The nanobody in this series covered a mostly helical face of an alkaline-shock protein from Erysipelotrichaceae, where a nonpolar patch is bordered by acidic and other polar side chains. Every structure and binding outcome described here was computed, not measured.

Target sequence: MAQEYIAMNTKEKGLVALSTEVFSSIAAVCVEEDQAVELADKKAFKNAIQSKVVNDRLHIIVNVKVKYNSNVPDVASNLQRKIYENIKHMCDIEPEEIDIRVIGFDFKE

Starting nanobody: DVQLQASGGGSVQAGGSLRLSCVASQNLSSLSILGWYRQVPGSQRERVALIVRDVTDYAGSVEGRFTISRDNAKNSIYLQMNNLKPEDSAVYYCRALGSGDYWGQGTQVTVSS

The two are predicted to dock like this:
């Protein structure tokens, strides 16, 4: 299958850089829909999520708190998969790296 | 099982405007990743615009001319298309990604010079 968005000219790659906010927004949605995690900064997801395009490859860092009794590796792996799939489906871009950083635990229920 | 119903296409002279609508069968607020795509016969479907929460993104070819928006109260996604050009002629599809991957049936836009 041809990768329409990846095969676009240099101008489109610049537009991908302009749309790094959209990748962060997709990641934020994925965290919000997952009952076992929350963003490190709920008020401004841009403080908890960093998206960068380096050498035409997308890198995303997501800082989260995990529910106290959760299986952390499983939660992180599931979140990585969901973010990857949603970005691939909507944007036709395969992220190079999705780094889920657990910075703390949520002891509330 | 989300159904998306696209409408608002039609024929227009170059320089004209059209507004596409896409109505969702269930509460749009639960469908967080939304977009418009278009396809010319014989070509692959291409991304036109995305709206994810309050963040928008546009293909370079439509930047500044097209605006994507949503109205959760009406369960609707819109694409306002201004200063239309013949190369904008295509079937336009709305898309929603949530618990599944849902597509509208398409609406034809034809721009004559």
């Amino acid at each position: 299958m041809a990768q329409e968005y990846i095969a676009m000219n240099t101008k489109e790659k610049g537009l991908v850089a302009l749309s790094t906010e959209v990748f962060s927004s997709i990641a934020a949605v994925c965290v919000e829909e997952d009952q076992a995690v929350e963003l490190a900064d709920k008020k401004a997801f841009k403080n908890a999520i960093q998206s960068k395009v380096v050498n035409d490859r997308l890198h995303i860092i997501v800082n989260v708190k995990v529910k106290y009794n959760s299986n952390v590796p499983d939660v992180a792996s599931n979140l990585q998969r969901k973010i990857y799939e949603n970005i691939k489906h909507m944007c036709d871009i395969e992220p190079e790296e999705i780094d889920i950083r657990v910075i703390g635990f949520d002891f509330k229920e | 099982d989300v159904q998306l119903q696209a409408s608002g296409g039609g024929s227009v002279q170059a320089g004209g405007s059209l507004r596409l609508s896409c109505v969702a069968s269930q509460n749009l607020s639960s469908l967080s990743i939304l977009g418009w795509y278009r396809q010319v016969p014989g070509s692959q479907r291409e991304r036109v615009a995305l709206i994810v929460r309050d963040v928008t993104d546009y293909a370079g070819s439509v930047e500044g001319r097209f605006t994507i928006s949503r109205d959760n109260a009406k369960n609707s996604i819109y694409l306002q298309m201004n200063n239309l050009k013949p190369e904008d002629s295509a079937v336009y599809y709305c898309r929603a990604l949530g618990s599944g991957d849902y597509w509208g049936q398409g609406t034809q836009v034809t721009v004559s010079s």

Numbering runs sequentially along each chain, with no antibody scheme. All changes were made in the binder, and each mutant was built from and compared with the incumbent, the best design up to that point.

## Mutant 1

Val52Ile + Leu97Glu ranked far lower than the starting design. In the binder's CDR2, Val52 had rested against target Ser25 and Ile26, while CDR3 Leu97 had covered target Asn86 and Met90. The mutant could not be placed reliably. A negative charge beside nonpolar Met90 was a plausible cause, though neither change was tested alone.

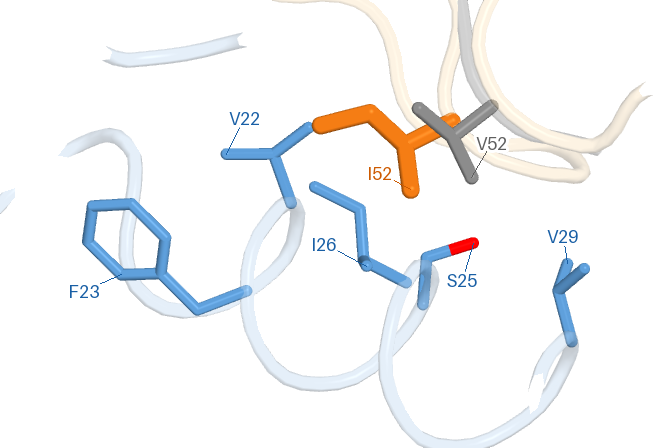
Val52Ile, overlaid on the earlier pose near target Ser25 and Ile26, with the old side chain gray, the new one orange and target residues blue. In every panel, a dashed line is a polar contact in that particular model; the text goes by what most predictions agree on, which may be fewer bonds.

## Mutant 2

Leu97Gln + Asp101Asn, both in CDR3, gave a poorer predicted binder. Gln97 stayed against target Met90 and hydrogen-bonded to Asn86, while position 101 had no lasting contact in either form. In this setting, the new bond may not have repaid the loss of leucine's nonpolar surface.

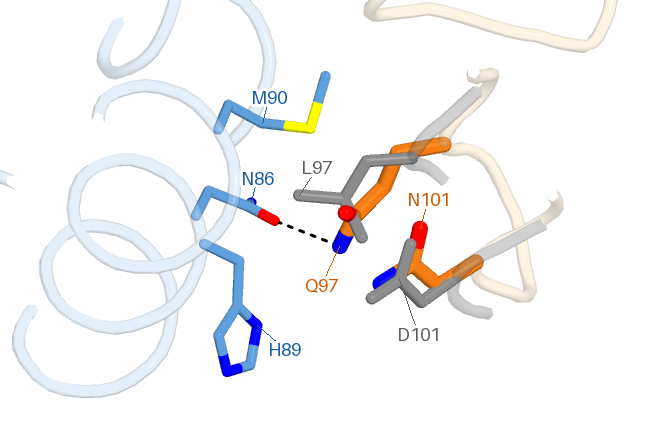
Leu97Gln + Asp101Asn with target Asn86, His89 and Met90.

## Mutant 3

Val52Asn + Arg53Met was expected to hurt badly. CDR2 Arg53 had lain against target Val29 and Phe45 and formed a salt bridge with Glu32. Methionine cannot make that bridge, and asparagine probably suited target Ile26 less well than valine did. No dependable pose emerged to separate these explanations.

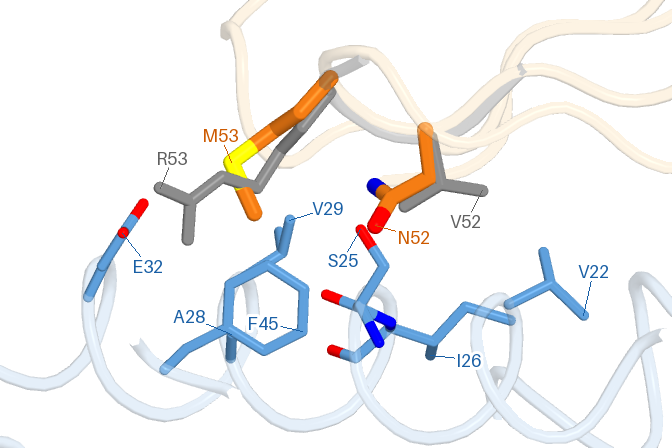
Val52Asn + Arg53Met, overlaid on the earlier pose near target Ile26, Glu32 and Phe45.

## Mutant 4

By the model, Ser32Val + Arg53Lys was much less likely to bind. CDR1 Ser32 had touched target Val29, and the mutant's position on the target was uncertain. Lysine kept the charge but lacks arginine's flat, branched tip, which may have mattered near target Glu32 and Phase-adjacent Phe45. The valine could also have been responsible.

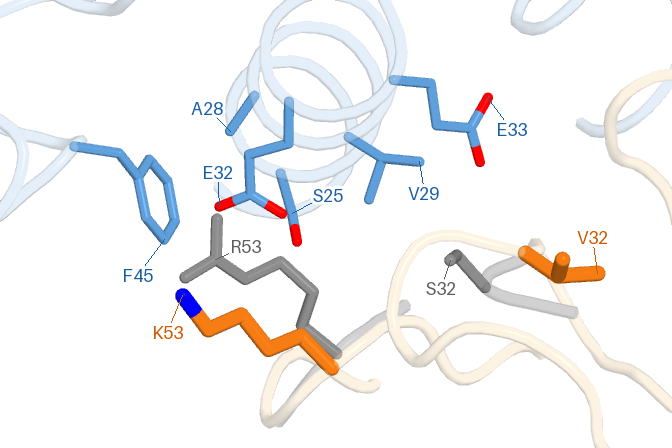
Ser32Val + Arg53Lys, overlaid on the earlier pose near target Val29, Glu32 and Phe45.

## Mutant 5

Val52Ser + Leu97Glu ranked far lower, again without a trustworthy pose. Both changes replaced nonpolar side chains with polar ones, presumably leaving target Ile26 and Met90 poorly covered. Glu97 had now appeared in both this mutant and the first, which cast suspicion on it without isolating it.

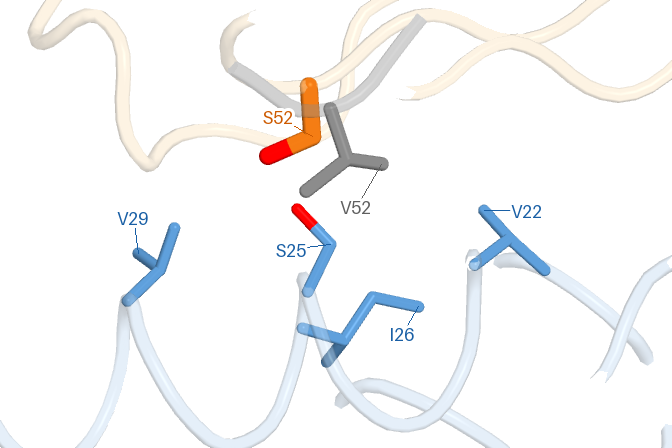
Val52Ser, overlaid on the earlier pose near target Ser25 and Ile26.

## Mutant 6

Ser32Arg + Ile33Met, both in CDR1, was predicted to strengthen binding and became the incumbent. Arg32 kept the contact with target Val29 and added a salt bridge to target Glu32. Met33 occupied the same site as isoleucine, among target Ile26, Val29, Asn86 and Met90. The bridge was the visible gain, although methionine's flexibility may also have improved the fit.

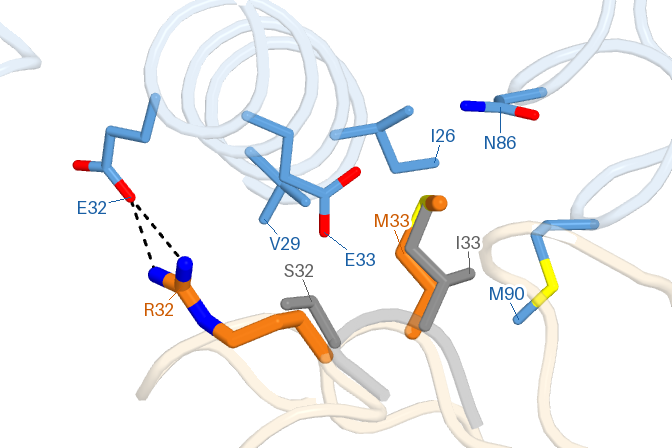
Ser32Arg + Ile33Met with target Ile26, Val29, Glu32 and Met90.

## Mutant 7

Leu34Met + Val55Phe made a much poorer predicted binder. CDR1 position 34 only grazed target Met90, before and after. In CDR2, Val55 had fitted against target Glu21, Val22 and Ser25, whereas phenylalanine kept Glu21 but turned toward Phe45 and Lys46. Binder Val52 lost its backbone hydrogen bond to target Ser25, and binder Arg47 left target Leu18, suggesting that the ring was too bulky.

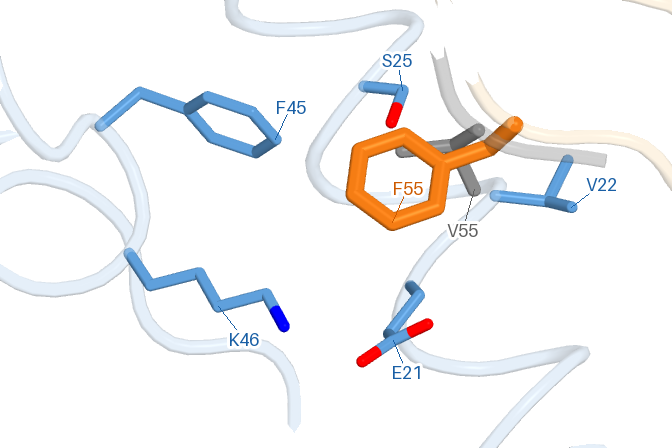
Val55Phe with target Glu21, Val22, Ser25, Phe45 and Lys46.

## Mutant 8

Leu28Ala + Leu34Ala ranked higher and was carried forward. Neither CDR1 residue explained this directly: position 28 stayed off the target and position 34 still only brushed its Met90. Elsewhere, framework Arg47 gained a hydrogen bond to the target's Cys91 backbone, binder Val52 reached target Met90, and binder Leu97 reached target His89. The smaller side chains may have let the loops settle differently.

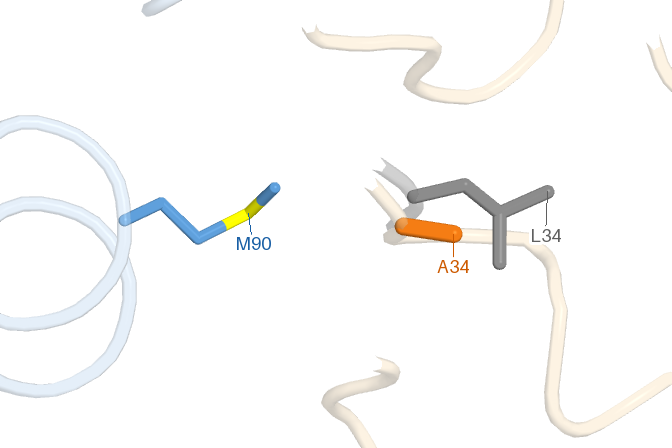
Leu34Ala beside target Met90.

## Mutant 9

Ala34Tyr + Val52Asn was predicted to weaken binding greatly, and the model found no convincing placement. Tyrosine may have crowded the binder's loops near target Met90. Asparagine again put a polar group where valine had met target Ser25, Ile26 and, by now, Met90.

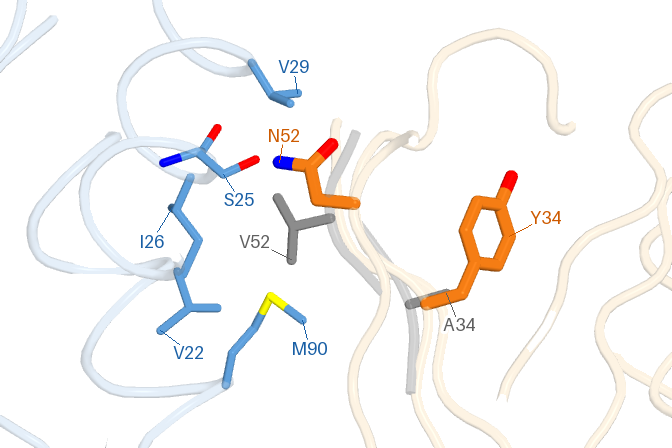
Ala34Tyr + Val52Asn, overlaid on the earlier pose near target Ile26 and Met90.

## Mutant 10

Leu97Gln + Asp101Asn, repeated on the newer incumbent, ranked higher and replaced it. Gln97 gave up leucine's contacts with target Asn86, His89 and Met90 and hydrogen-bonded to target Glu33. The binder's Ala96 backbone and Ser99 both gained hydrogen bonds to target His89, which position 101 merely skimmed, while binder Val52 lost target Met90. The same pair had been expected to hurt earlier, so the intervening CDR1 changes apparently opened a different arrangement to CDR3.

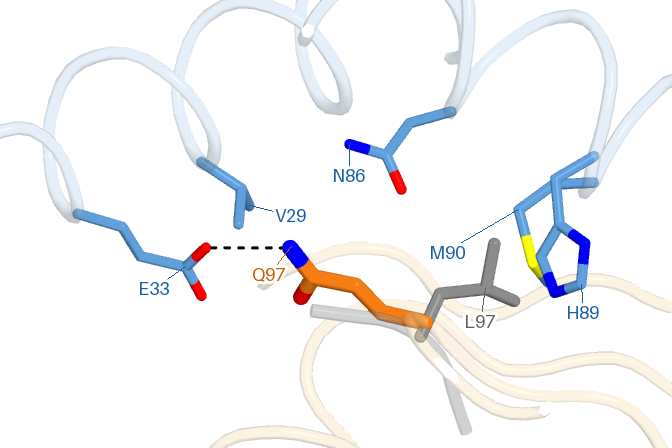
Leu97Gln with target Glu33, Asn86, His89 and Met90.

## Mutant 11

Arg32Leu + Ser99His was less likely to bind, by the model. Leu32 still touched target Val29 but could not form the salt bridge to Glu32, and His99 lost serine's hydrogen bond to target His89. Binder Arg53 also lay less closely against target Glu32. Either lost polar interaction could have accounted for the drop.

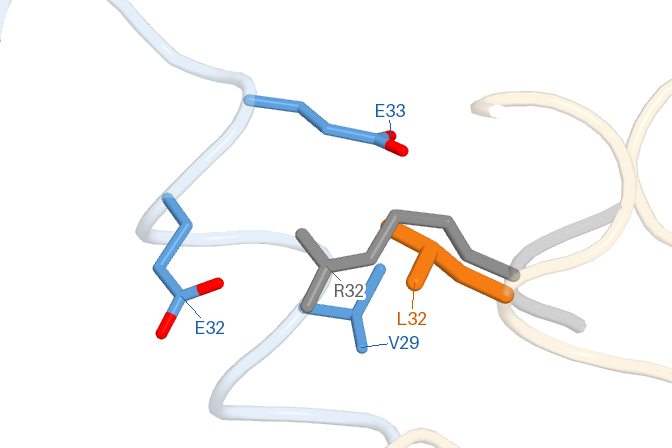
Arg32Leu with target Val29, Glu32 and Glu33.

## Mutant 12

Leu50Tyr + Asp57Ile, both in CDR2, was expected to hurt severely. Ile57 met target Leu18 and Val22 as aspartate had. Leu50 had been at the fringe of contact, but tyrosine pressed against target Met90 and hydrogen-bonded to its backbone, a bond that framework Tyr37 lost. The binder shifted, and its Arg47 moved from target Leu18 and Cys91 to His89 and Met90. The larger ring probably displaced a better arrangement.

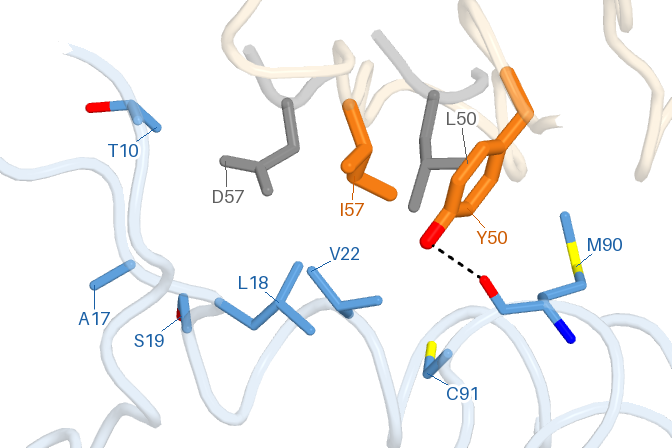
Leu50Tyr + Asp57Ile with target Leu18, Val22, Met90 and Cys91.

## Mutant 13

Arg32Ser + Gln97Leu, which restored the starting residues at both positions, ranked far lower. Ser32 kept target Val29 but lost the bridge to Glu32, and Leu97 traded the bond to target Glu33 for contact with Met90. The pose moved, and binder Ala96 and Ser99 lost their bonds to target His89. Added contact with target Met90 from binder Leu50 and Val52 apparently did not compensate.

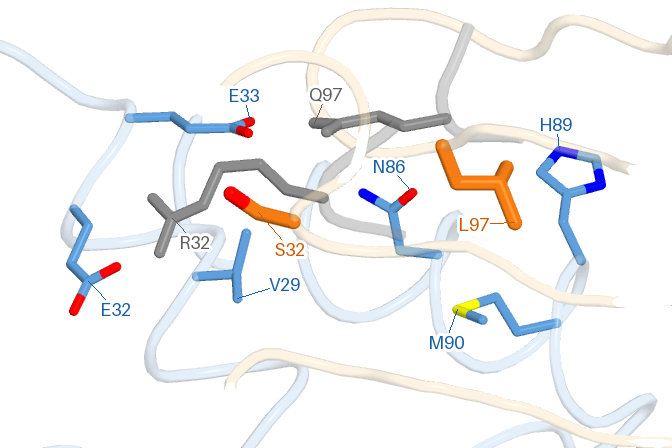
Arg32Ser + Gln97Leu with target Glu32, Glu33, His89 and Met90.

## Mutant 14

Val52Ile + Val55Leu left predicted binding about the same, and the incumbent stayed. Ile52 remained against target Ser25 and Ile26, though without the backbone hydrogen bond. Leu55 kept target Glu21 and Val22 but not Ser25, and binder Asp57 lost target Leu18. Slightly larger aliphatic side chains seemed tolerable here, which pointed further toward Glu97 as the first mutant's problem.

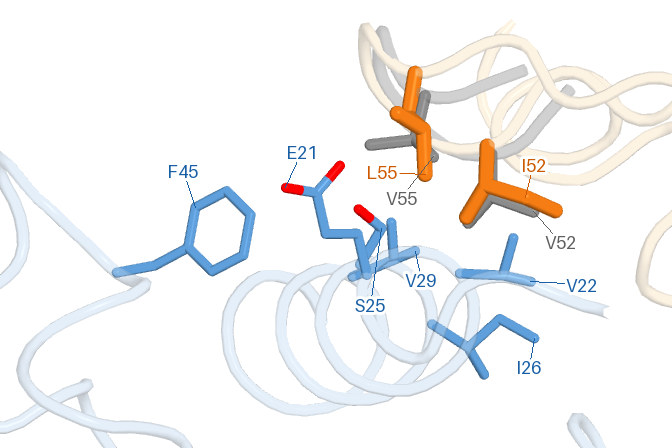
Val52Ile + Val55Leu with target Glu21, Val22, Ser25 and Ile26.

## Mutant 15

Met33Leu + Ser99Ala yielded a poorer predicted binder. Leu33 kept target Ile26, Asn86 and Met90 but no longer reached Val29. Alanine lacked the hydroxyl that had bonded to target His89, the binder's Ala96 backbone bond to that histidine also went, and binder Arg95 slid toward target Met90. Looser packing and a weaker hold on the histidine may both have contributed.

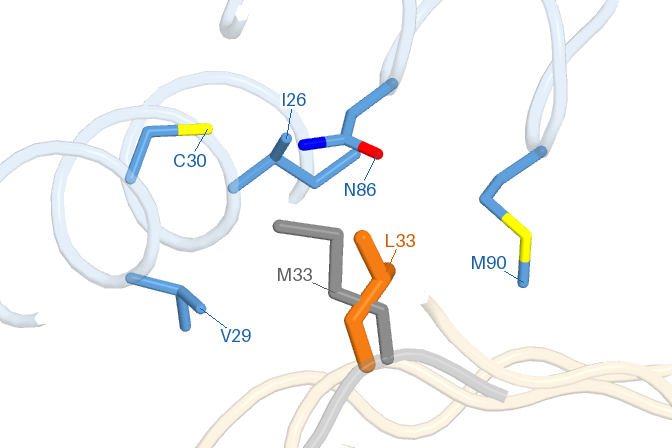
Met33Leu with target Ile26, Val29, Asn86 and Met90.

## Mutant 16

Leu50Lys + Arg53Lys was predicted to weaken binding sharply, and its pose could not be resolved. Lys50 brought a charge close to the target's largely nonpolar Leu18, Val22, Met90 and Cys91. Lys53 may again have failed to reproduce arginine's fit against target Val29, Glu32 and Phe45, although that change was never tested alone.

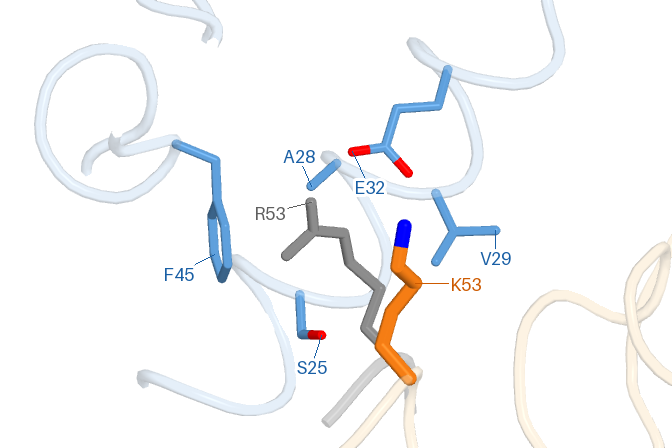
Arg53Lys, overlaid on the earlier pose near target Val29, Glu32 and Phe45.

## The resulting design

The best design was mutant 10, carrying Leu28Ala + Ser32Arg + Ile33Met + Leu34Ala + Leu97Gln + Asp101Asn. It ranked far higher than the start, and its interface was predicted with confidence.

Final nanobody: DVQLQASGGGSVQAGGSLRLSCVASQNASSLRMAGWYRQVPGSQRERVALIVRDVTDYAGSVEGRFTISRDNAKNSIYLQMNNLKPEDSAVYYCRAQGSGNYWGQGTQVTVSS

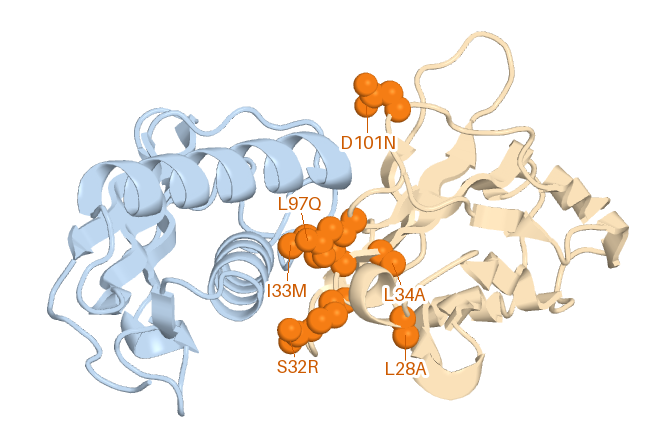
The final complex, with the target pale blue, the binder pale orange and side chains differing from the start shown as orange spheres.

## What this target wants

The predictions favored nonpolar cover for the target's Val22, Ile26, Val29 and Met90, supplied by methionine at binder position 33 and modest aliphatic residues at 52 and 55. At the acidic edge, they favored arginine at binder positions 32 and 53, both bridging to target Glu32. Once CDR1 had changed, they preferred glutamine at 97, bonded to target Glu33, with binder Arg95, Ala96 and Ser99 holding target His89. Framework Tyr37 and Arg47 bonded to the target backbone at Met90 and Cys91, and alanines at binder positions 28 and 34 seemed to help indirectly.

The model disfavored mutants with aromatic rings at binder positions 34, 50 or 55, polar residues at 52, lysine at 50, glutamate at 97, or any tested replacement of Arg53 or Ser99. Because all changes came in pairs, these preferences remain inferences, and a pair that ranked lower in one background could rank higher in another.